The target was barrier-to-autointegration factor from Bdelloidea.

Target sequence: MSSTTSQKFRDFTSEPLKDKQLNEVPGLGPKLASNLEQSGITKAYELLGIYLTLLKNKEYFELWIRDNAGANRHQAKQCADSIDAFCSQFL

Starting nanobody, numbered sequentially along the chain: QVQLQESGGGLVQPGGSLRLSCIASGRTSDIANMGWFRQVPGKERTFVSGISLRSGFTYYVNSVKGRFTISRDRAKNTVYLQMNSLKPEDTAVYYCAALDLETVELYWGQGTQVTVSS

Here is the predicted structure of the unmutated complex.
Amino acid sequence: MSSTTSQKFRDFTSEPLKDKQLNEVPGLGPKLASNLEQSGITKAYELLGIYLTLLKNKEYFELWIRDNAGANRHQAKQCADSIDAFCSQFL
Amino acid sequence: QVQLQESGGGLVQPGGSLRLSCIASGRTSDIANMGWFRQVPGKERTFVSGISLRSGFTYYVNSVKGRFTISRDRAKNTVYLQMNSLKPEDTAVYYCAALDLETVELYWGQGTQVTVSS
């Protein structure tokens, strides 16, 4: 399980994902969320859908979010860790 | 409960084009994503392209970017893969997949063969 102590990370992984907005995903700040929203992606579960369709390939998801949201390496890893932790905990 | 049927595969020369179709039927109300994967005998299935059905957002593996286009027809519950500039390394069985967010599972079609050869 992740060793992070971030409160945002703990909140994200402990609640049902279905109601969460993009800005509740650790590593996805307002600017990155805005970039994704311009593409029509508005909910955290849409990121989950992409991750699952990529067969939980964390590295490719990191590249995807860097390319599509303009995330740096740290932000992309944080986002991928958050989605992966949700999968490990609830799926 | 979702059922997927692919069509449109075949034999084509390098540089040619094919259009694959995937019709979804049965329990489709919770399908969030659909996509295409491909498999060469003896290897695992690999991702090719996906589409988020709510937003229409599309995504691709780098090796097909610019050559393949995924699209959807919501009225027909159908997803397409337009494959242009085909190369011998694109030869594979292509599978349609659908992600059901209620069960959190990917469901698969039976596959359609694409062969790119001189």
């Amino acid at each position: 399980m992740s060793s992070t102590t971030s409160q945002k990370f703990r909140d994200f992984t402990s609640e049902p994902l279905k109601d969460k907005q993009l800005n509740e995903v650790p590593g996805l700040g307002p600017k990155l969320a805005s970039n994704l929203e311009q593409s029509g992606i508005t909910k955290a579960y849409e990121l989950l859908g992409i991750y699952l369709t990529l067969l939980k390939n964390k590295e490719y998801f990191e590249l995807w979010i860097r390319d599509n949201a303009g995330a740096n390496r740290h932000q992309a890893k944080q986002c991928a860790d958050s989605i992966d932790a949700f999968c490990s905990q609830f799926l | 409960q979702v059922q997927l049927q692919e069509s449109g595969g075949g034999l084509v020369q390098p540089g040619g084009s094919l259009r694959l179709s995937c019709i979804a039927s049965g329990r489709t109300s919770d399908i969030a994503n659909m996509g295409w994967f491909r498999q060469v005998p003896g290897k695992e299935r690999t991702f090719v392209s996906g589409i988020s059905l709510r937003s229409g957002f599309t995504y691709y593996v780098n090796s097909v970017k610019g050559r393949f286009t995924i699209s959807r027809d919501r009225a027909k519950n159908t997803v397409y893969l337009q494959m242009n500039s085909l190369k011998p390394e694109d030869t594979a069985v292509y599978y349609c997949a659908a992600l059901d967010l209620e069960t959190v599972e990917l469901y698969w079609g039976q596959g359609t063969q694409v062969t790119v050869s001189s």

All structures and binding effects described here came from computation rather than measurement.

## Variant 1: positions 55 and 106

The binder was modified by swapping S to L at position 55 and L to R at position 106, and its predicted affinity fell sharply. In CDR2, S55 had rested against target G40, while L106 in CDR3 had grazed target L52 and L55. The variant had no reliable docked arrangement, and neither swap could be singled out. The starting design remained the running best.

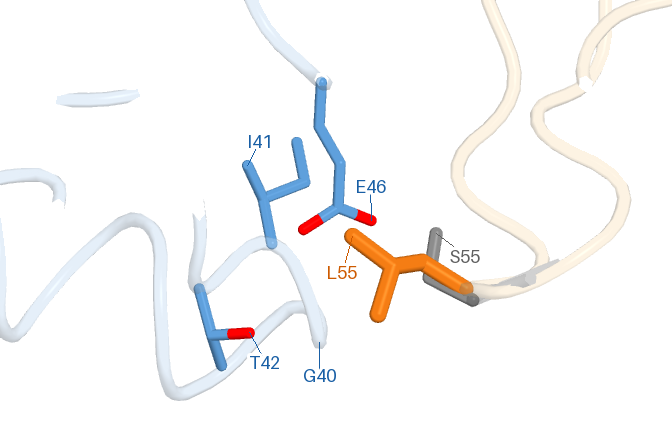
S to L at position 55, laid onto the earlier pose near target G40, I41, T42 and E46, with the old side chain gray, the new one orange and target residues blue. Dashes in these pictures mark polar contacts in a single prediction; some don't hold up in repeat predictions, and the text doesn't count them.

## Variant 2: position 101

With L to S at position 101, predicted binding was greatly diminished. This CDR3 leucine had lain against target Y45, and with serine the binder found no convincing placement. At this stage, the interface seemed to depend on that hydrophobic cover for the tyrosine ring.

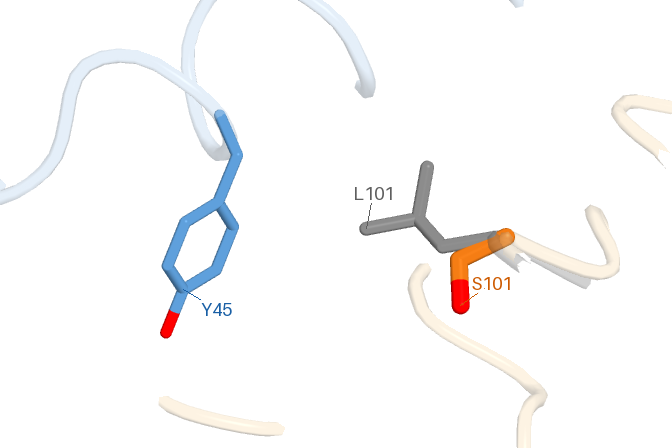
L to S at position 101, with target Y45.

## Variant 3: positions 101 and 106

Swapping L to A at position 101 and L to R at position 106 seemed to cut predicted affinity severely, leaving no dependable pose. Alanine offered little to cover target Y45, and arginine brought a charge near target L52 and L55. Either could have been responsible.

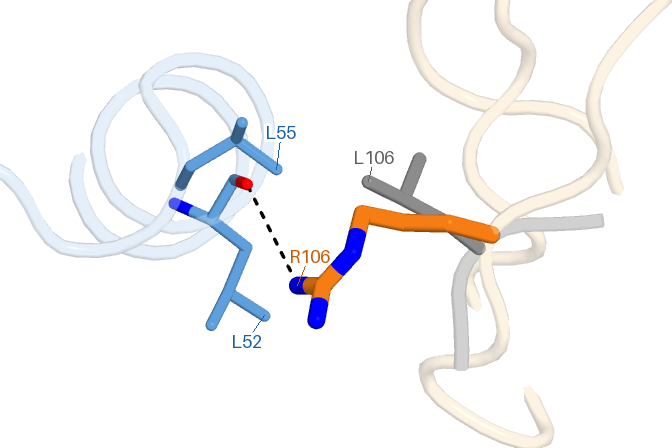
L to R at position 106, with target L52 and L55.

## Variant 4: position 33

The variant carrying N to L at position 33 behaved as a weaker binder in the prediction. In CDR1, N33 had touched target G49. Leucine reached Y45 and E46 as well, but the pose shifted. Binder S52 and F57 picked up contacts, whereas F47 left target L54, and R54 lost its hydrogen bonds to target G40 and T42 and approached the like-charged K43. The rearrangement apparently cost more than the extra packing returned.

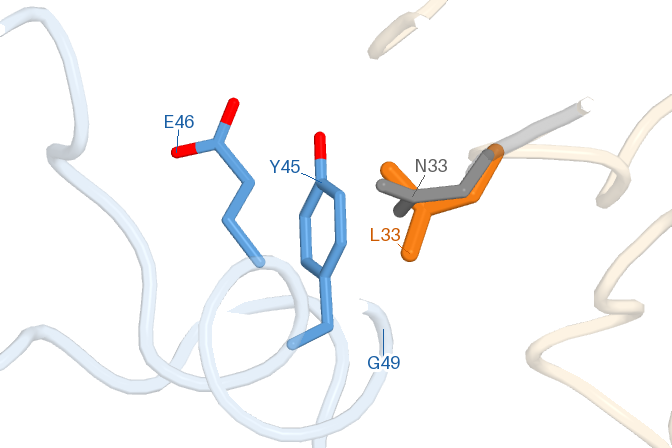
N to L at position 33, with the old binder laid onto the new pose beside target Y45, E46 and G49.

## Variant 5: position 54

Following R to F at position 54, predicted affinity stayed about level with the running best. The CDR2 arginine had formed a salt bridge with target E46 and hydrogen bonds to T42 and the G40 backbone. Phenylalanine traded these for contact with target Y45, and binder S55 came away from G40. Either the polar network was worth little or the aromatic contact compensated. The swap was not kept.

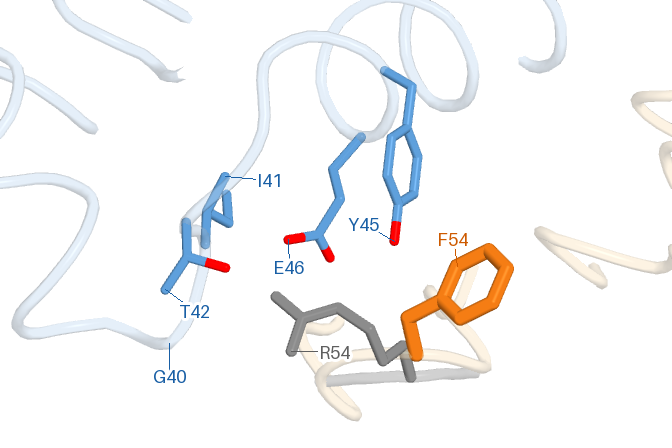
R to F at position 54, with target G40, T42, Y45 and E46.

## Variant 6: position 55

The binder was altered by S to F at position 55, and its computed affinity dropped steeply, with no trustworthy pose remaining. Serine had sat against G40 in a target loop. Together with the earlier leucine, this suggested little room there for a bulky hydrophobic group.

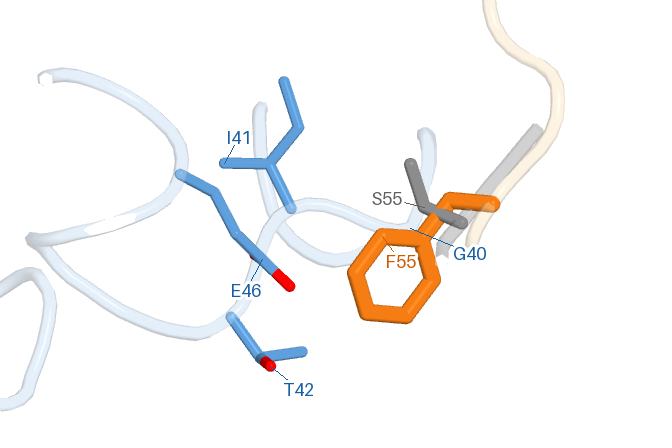
S to F at position 55, with target G40, I41, T42 and E46.

## Variant 7: position 59

In the presence of Y to S at position 59, modelled binding appeared much weaker. This CDR2 tyrosine had lain across I50 and T53 on a target helix, and the serine variant could not be placed with confidence. Serine kept a hydroxyl, but presumably could not replace the ring's reach and surface.

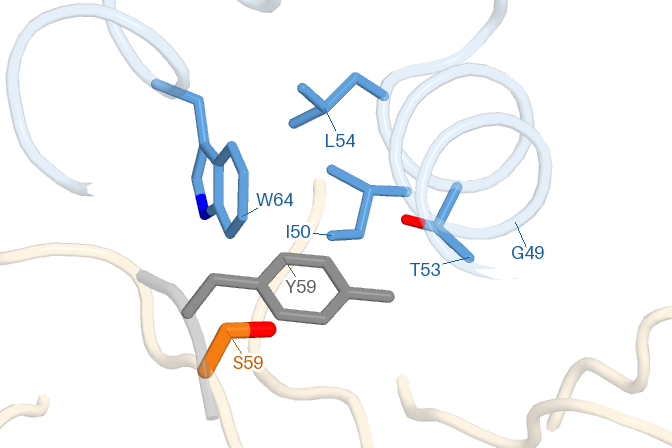
Y to S at position 59, with target I50, T53, L54 and W64.

## Variant 8: position 57

Swapping F to Y at position 57 seemed to leave predicted affinity intact. The CDR2 ring kept its contacts with target S39, I41, I50 and W64 and added hydrogen bonds to W64 and N68, while binder R54 gained contact with target Y45. The new bonds may only have repaid the cost of taking the hydroxyl out of water. Phenylalanine was retained.

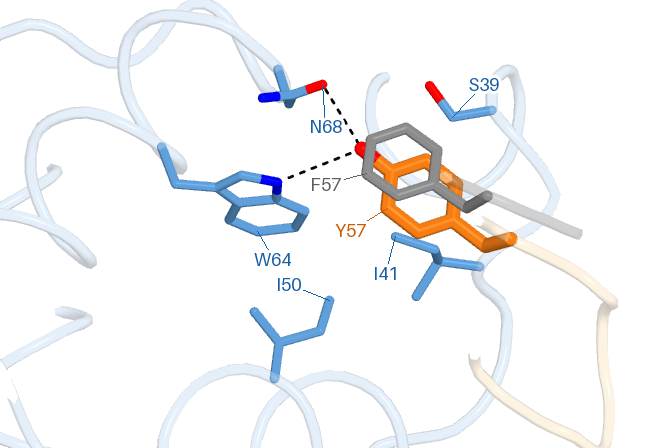
F to Y at position 57, with target S39, I41, I50, W64 and N68.

## Variant 9: position 99

The variant with Q in place of L at position 99 was predicted to be a badly compromised binder, and had no well-defined pose. The CDR3 leucine had nestled against target G49 and L52. A helical glycine leaves a shallow hollow, which probably suited leucine better than a polar amide.

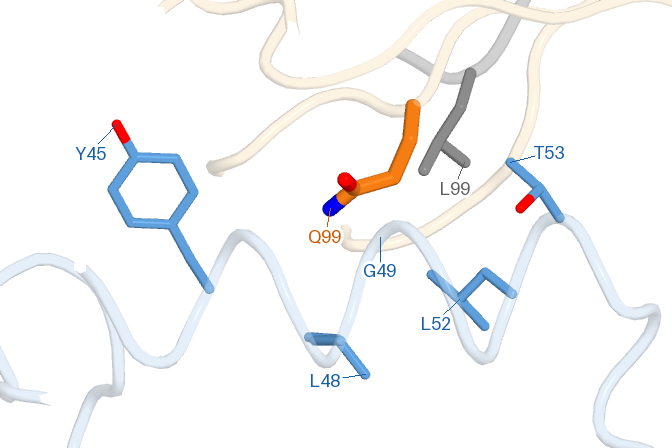
L to Q at position 99, with target G49, L52 and T53.

## Variant 10: position 99

After L to W at position 99, computed affinity decreased greatly relative to the running best, and the docking again became uncertain. Hydrophobicity alone was evidently not enough. The indole was probably too large for the space leucine had occupied beside target G49 and L52.

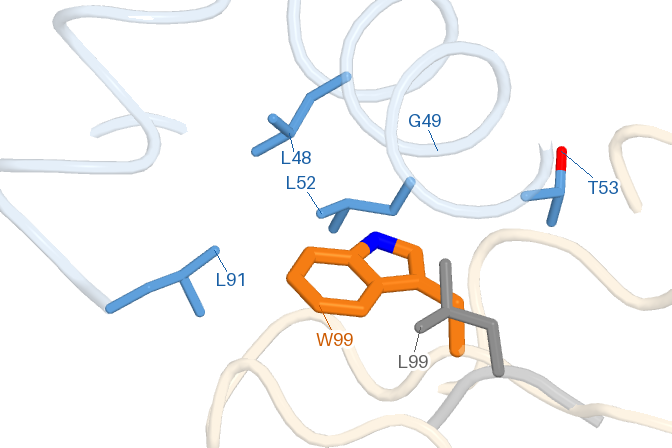
L to W at position 99, with target L48, G49, L52 and T53.

## Variant 11: positions 99 and 101

The binder received L to Q at position 99 and L to Y at position 101, and its predicted affinity fell a long way. No credible pose replaced the leucines' contacts with target G49, L52 and Y45. Glutamine had already done this alone, so the result showed only that tyrosine did not rescue it.

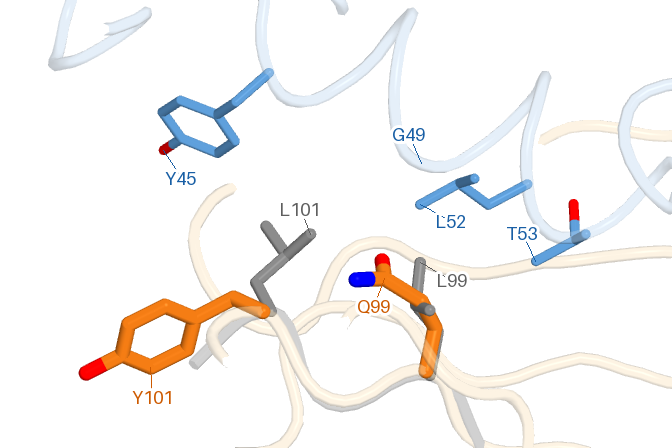
L to Q at position 99 and L to Y at position 101, with target Y45, G49 and L52.

## Variant 12: position 52

With S to I at position 52, predicted binding was enhanced. The CDR2 serine had only brushed target E46, whereas isoleucine pressed against I41, E46 and I50, plausibly filling an underused hydrophobic space. Binder N33 and S55 gained hydrogen bonds to the backbones of target G49 and G40, respectively, and binder L106 met target T53. This became the running best.

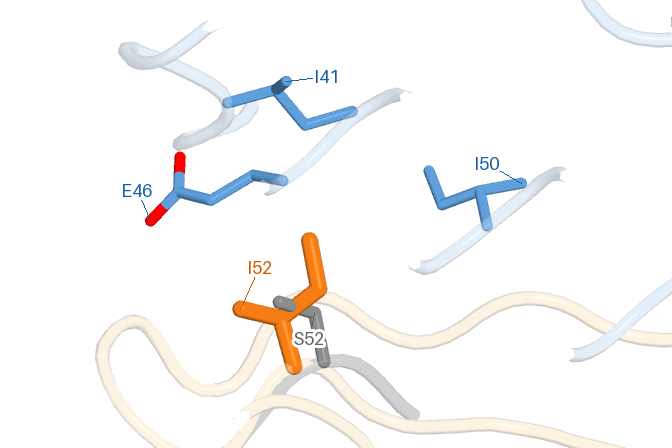
S to I at position 52, with target I41, E46 and I50.

## Variant 13: positions 54 and 99

Swapping R to I at position 54 and L to F at position 99 seemed to diminish predicted affinity. R54 now only skimmed target Y45 and E46, as did isoleucine. F99 added target L48 to G49 and L52, and binder V104 reached target F90, while S55 lost its packing against G40. The contacts did not clearly explain the decline, and both swaps were dropped.

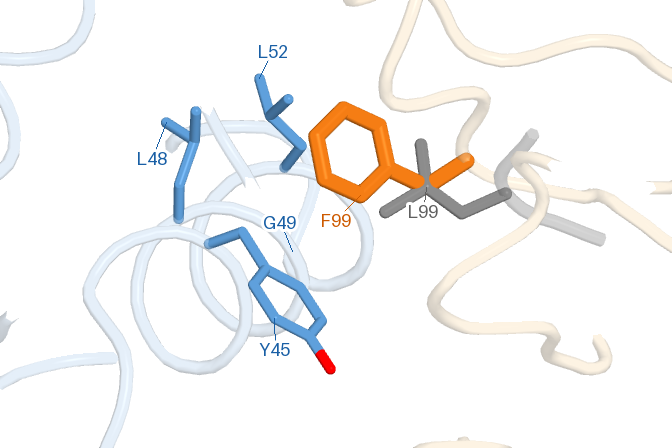
L to F at position 99, with target Y45, L48, G49 and L52.

## Variant 14: positions 33 and 57

The variant combining N to T at position 33 with F to M at position 57 was modelled as a poorer binder. Threonine touched target T53 but gave up asparagine's packing and hydrogen bond at G49. Methionine kept the ring's partners, target S39, I41 and W64. Hydrogen bonds from binder S55 to target G40 and between the two chains' Y60 residues also disappeared. The lost bonds or the lost ring could each have mattered.

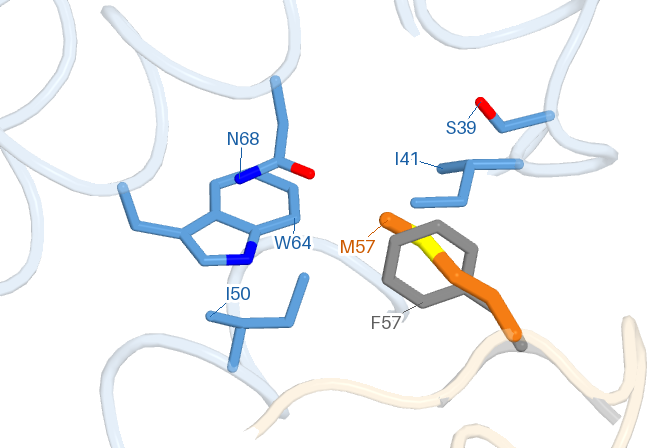
F to M at position 57, with target S39, I41, I50 and W64.

## Variant 15: position 59

Following Y to Q at position 59, predicted affinity dropped far below the running best, and no stable placement emerged. Tyrosine had been covering target I50 and T53 and hydrogen bonding to T53. Glutamine, like serine, could offer a hydrogen bond, which pointed to the aromatic ring as the missing feature.

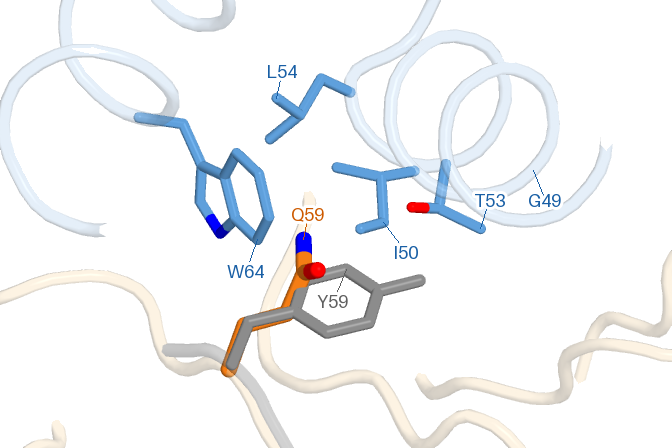
Y to Q at position 59, with target I50, T53, L54 and W64.

## Variant 16: position 104

The binder was modified by V to W at position 104, and its computed affinity rose. In the running best, this CDR3 valine had scarcely reached target L48 and L52. Tryptophan spread across Y45, L48, L52 and L91, a hydrophobic patch apparently broad enough for an indole. Binder N33 and L99 also gained contact with target T53. The N33 and S55 hydrogen bonds and the contact between I52 and target E46 were lost, but the new packing seemed to outweigh them. The swap was carried forward.

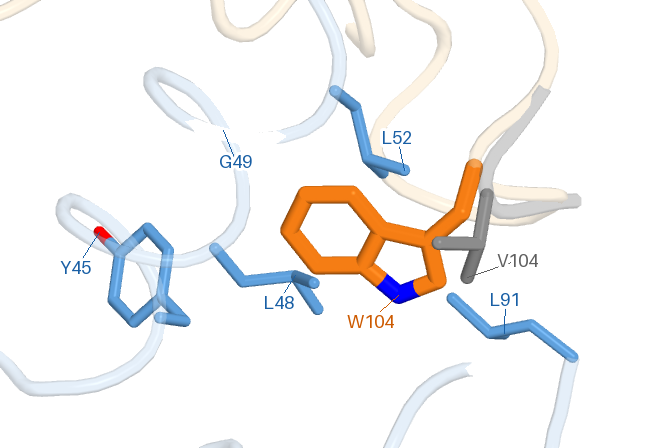
V to W at position 104, with target Y45, L48, L52 and L91.

## Variant 17: positions 54 and 101

In the presence of R to K at position 54 and L to S at position 101, modelled binding appeared stronger. R54 had grazed target Y45 and L101 had leaned on it, yet neither replacement made a persistent contact, so the contacts did not explain the gain. The same serine had been very costly in variant 2, and perhaps W104, now covering Y45, had made the leucine dispensable. Both swaps entered the running best, though neither could be credited alone.

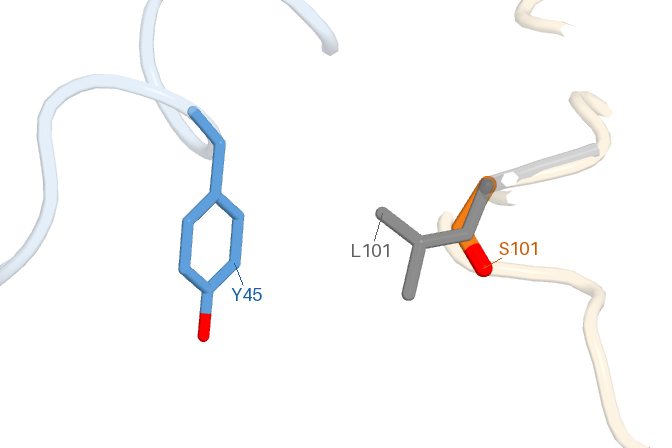
L to S at position 101, with target Y45.

## Variant 18: position 59

Swapping Y to W at position 59 seemed to leave predicted affinity essentially unchanged. Tryptophan lost the hydrogen bond to target T53 but lay against I50, T53 and W64. Binder N33 exchanged packing for hydrogen bonds at target G49 and T53, and the backbone bond between the two Y60 residues was lost. The tolerance of a second aromatic supported the importance of a ring here. Tyrosine stayed.

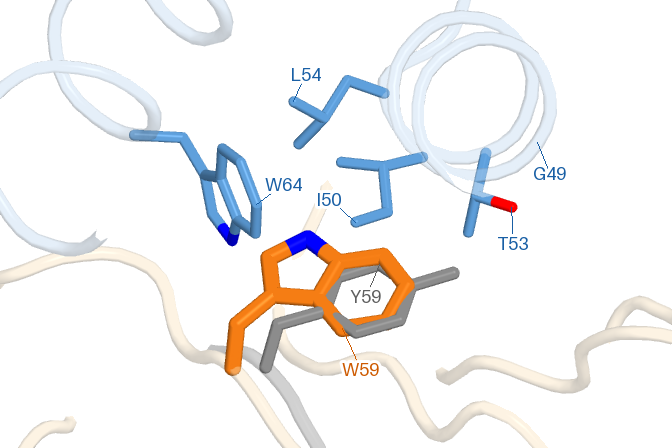
Y to W at position 59, with target I50, T53 and W64.

## Variant 19: position 104

The variant bearing W to T at position 104 behaved as a far weaker binder in the prediction. Threonine still touched target L48 and L91 but no longer reached Y45 or L52, and binder N33 and L99 lost target T53. Renewed contact between S55 and target G40 did not compensate. With serine at 101, removing the indole probably left Y45 uncovered. Tryptophan was retained.

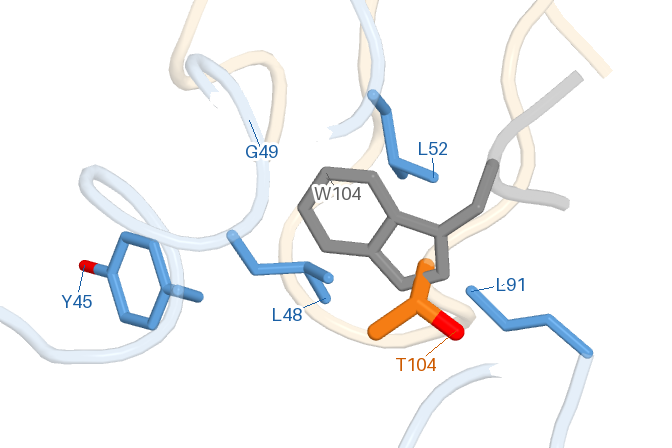
W to T at position 104, with target Y45, L48, L52 and L91.

## The final design

The best design overall was variant 17, carrying S to I at position 52, R to K at position 54, L to S at position 101 and V to W at position 104. It had a confidently modelled interface and was predicted to bind far better than the start.

Final sequence: QVQLQESGGGLVQPGGSLRLSCIASGRTSDIANMGWFRQVPGKERTFVSGIILKSGFTYYVNSVKGRFTISRDRAKNTVYLQMNSLKPEDTAVYYCAALDSETWELYWGQGTQVTVSS

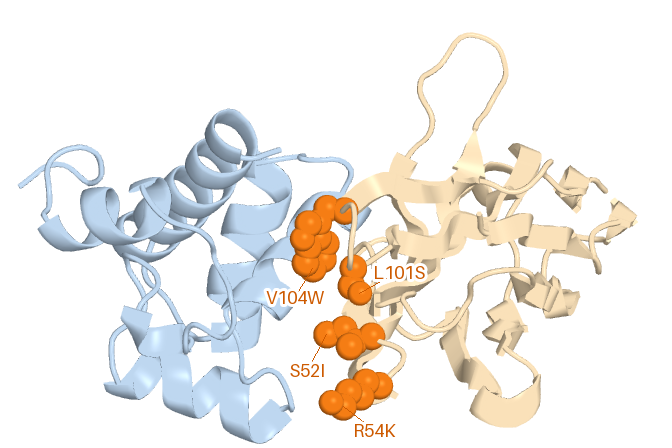
The whole final complex, with the target pale blue, the binder pale orange and side chains that differ from the start as orange spheres.

## What this target wants

The predictions favored hydrophobic side chains sized to the helical face running from target Y45 to L54. On the binder, that meant tryptophan at 104 over target Y45, L48, L52 and L91, leucine at 99 against G49 and L52, and isoleucine at 52 near I41, E46 and I50. Aromatic rings suited 57 (F or Y, beside target I41 and W64) and 59 (Y or W, over target I50 and T53). Framework F37, F47 and W108, never varied, met target T53, L54 and L55, while binder Y60 made a backbone hydrogen bond to target Y60.

The predictions also favored keeping asparagine at 33 and serine at 55, whereas the salt bridge from position 54 appeared dispensable. They argued against bulk at 55, small or polar replacements for the ring at 59, and glutamine or tryptophan at 99. Arginine at 106 looked risky but was never tested alone. Shrinking 101 or 104 was disfavored whenever the other lacked a large hydrophobic side chain to cover target Y45.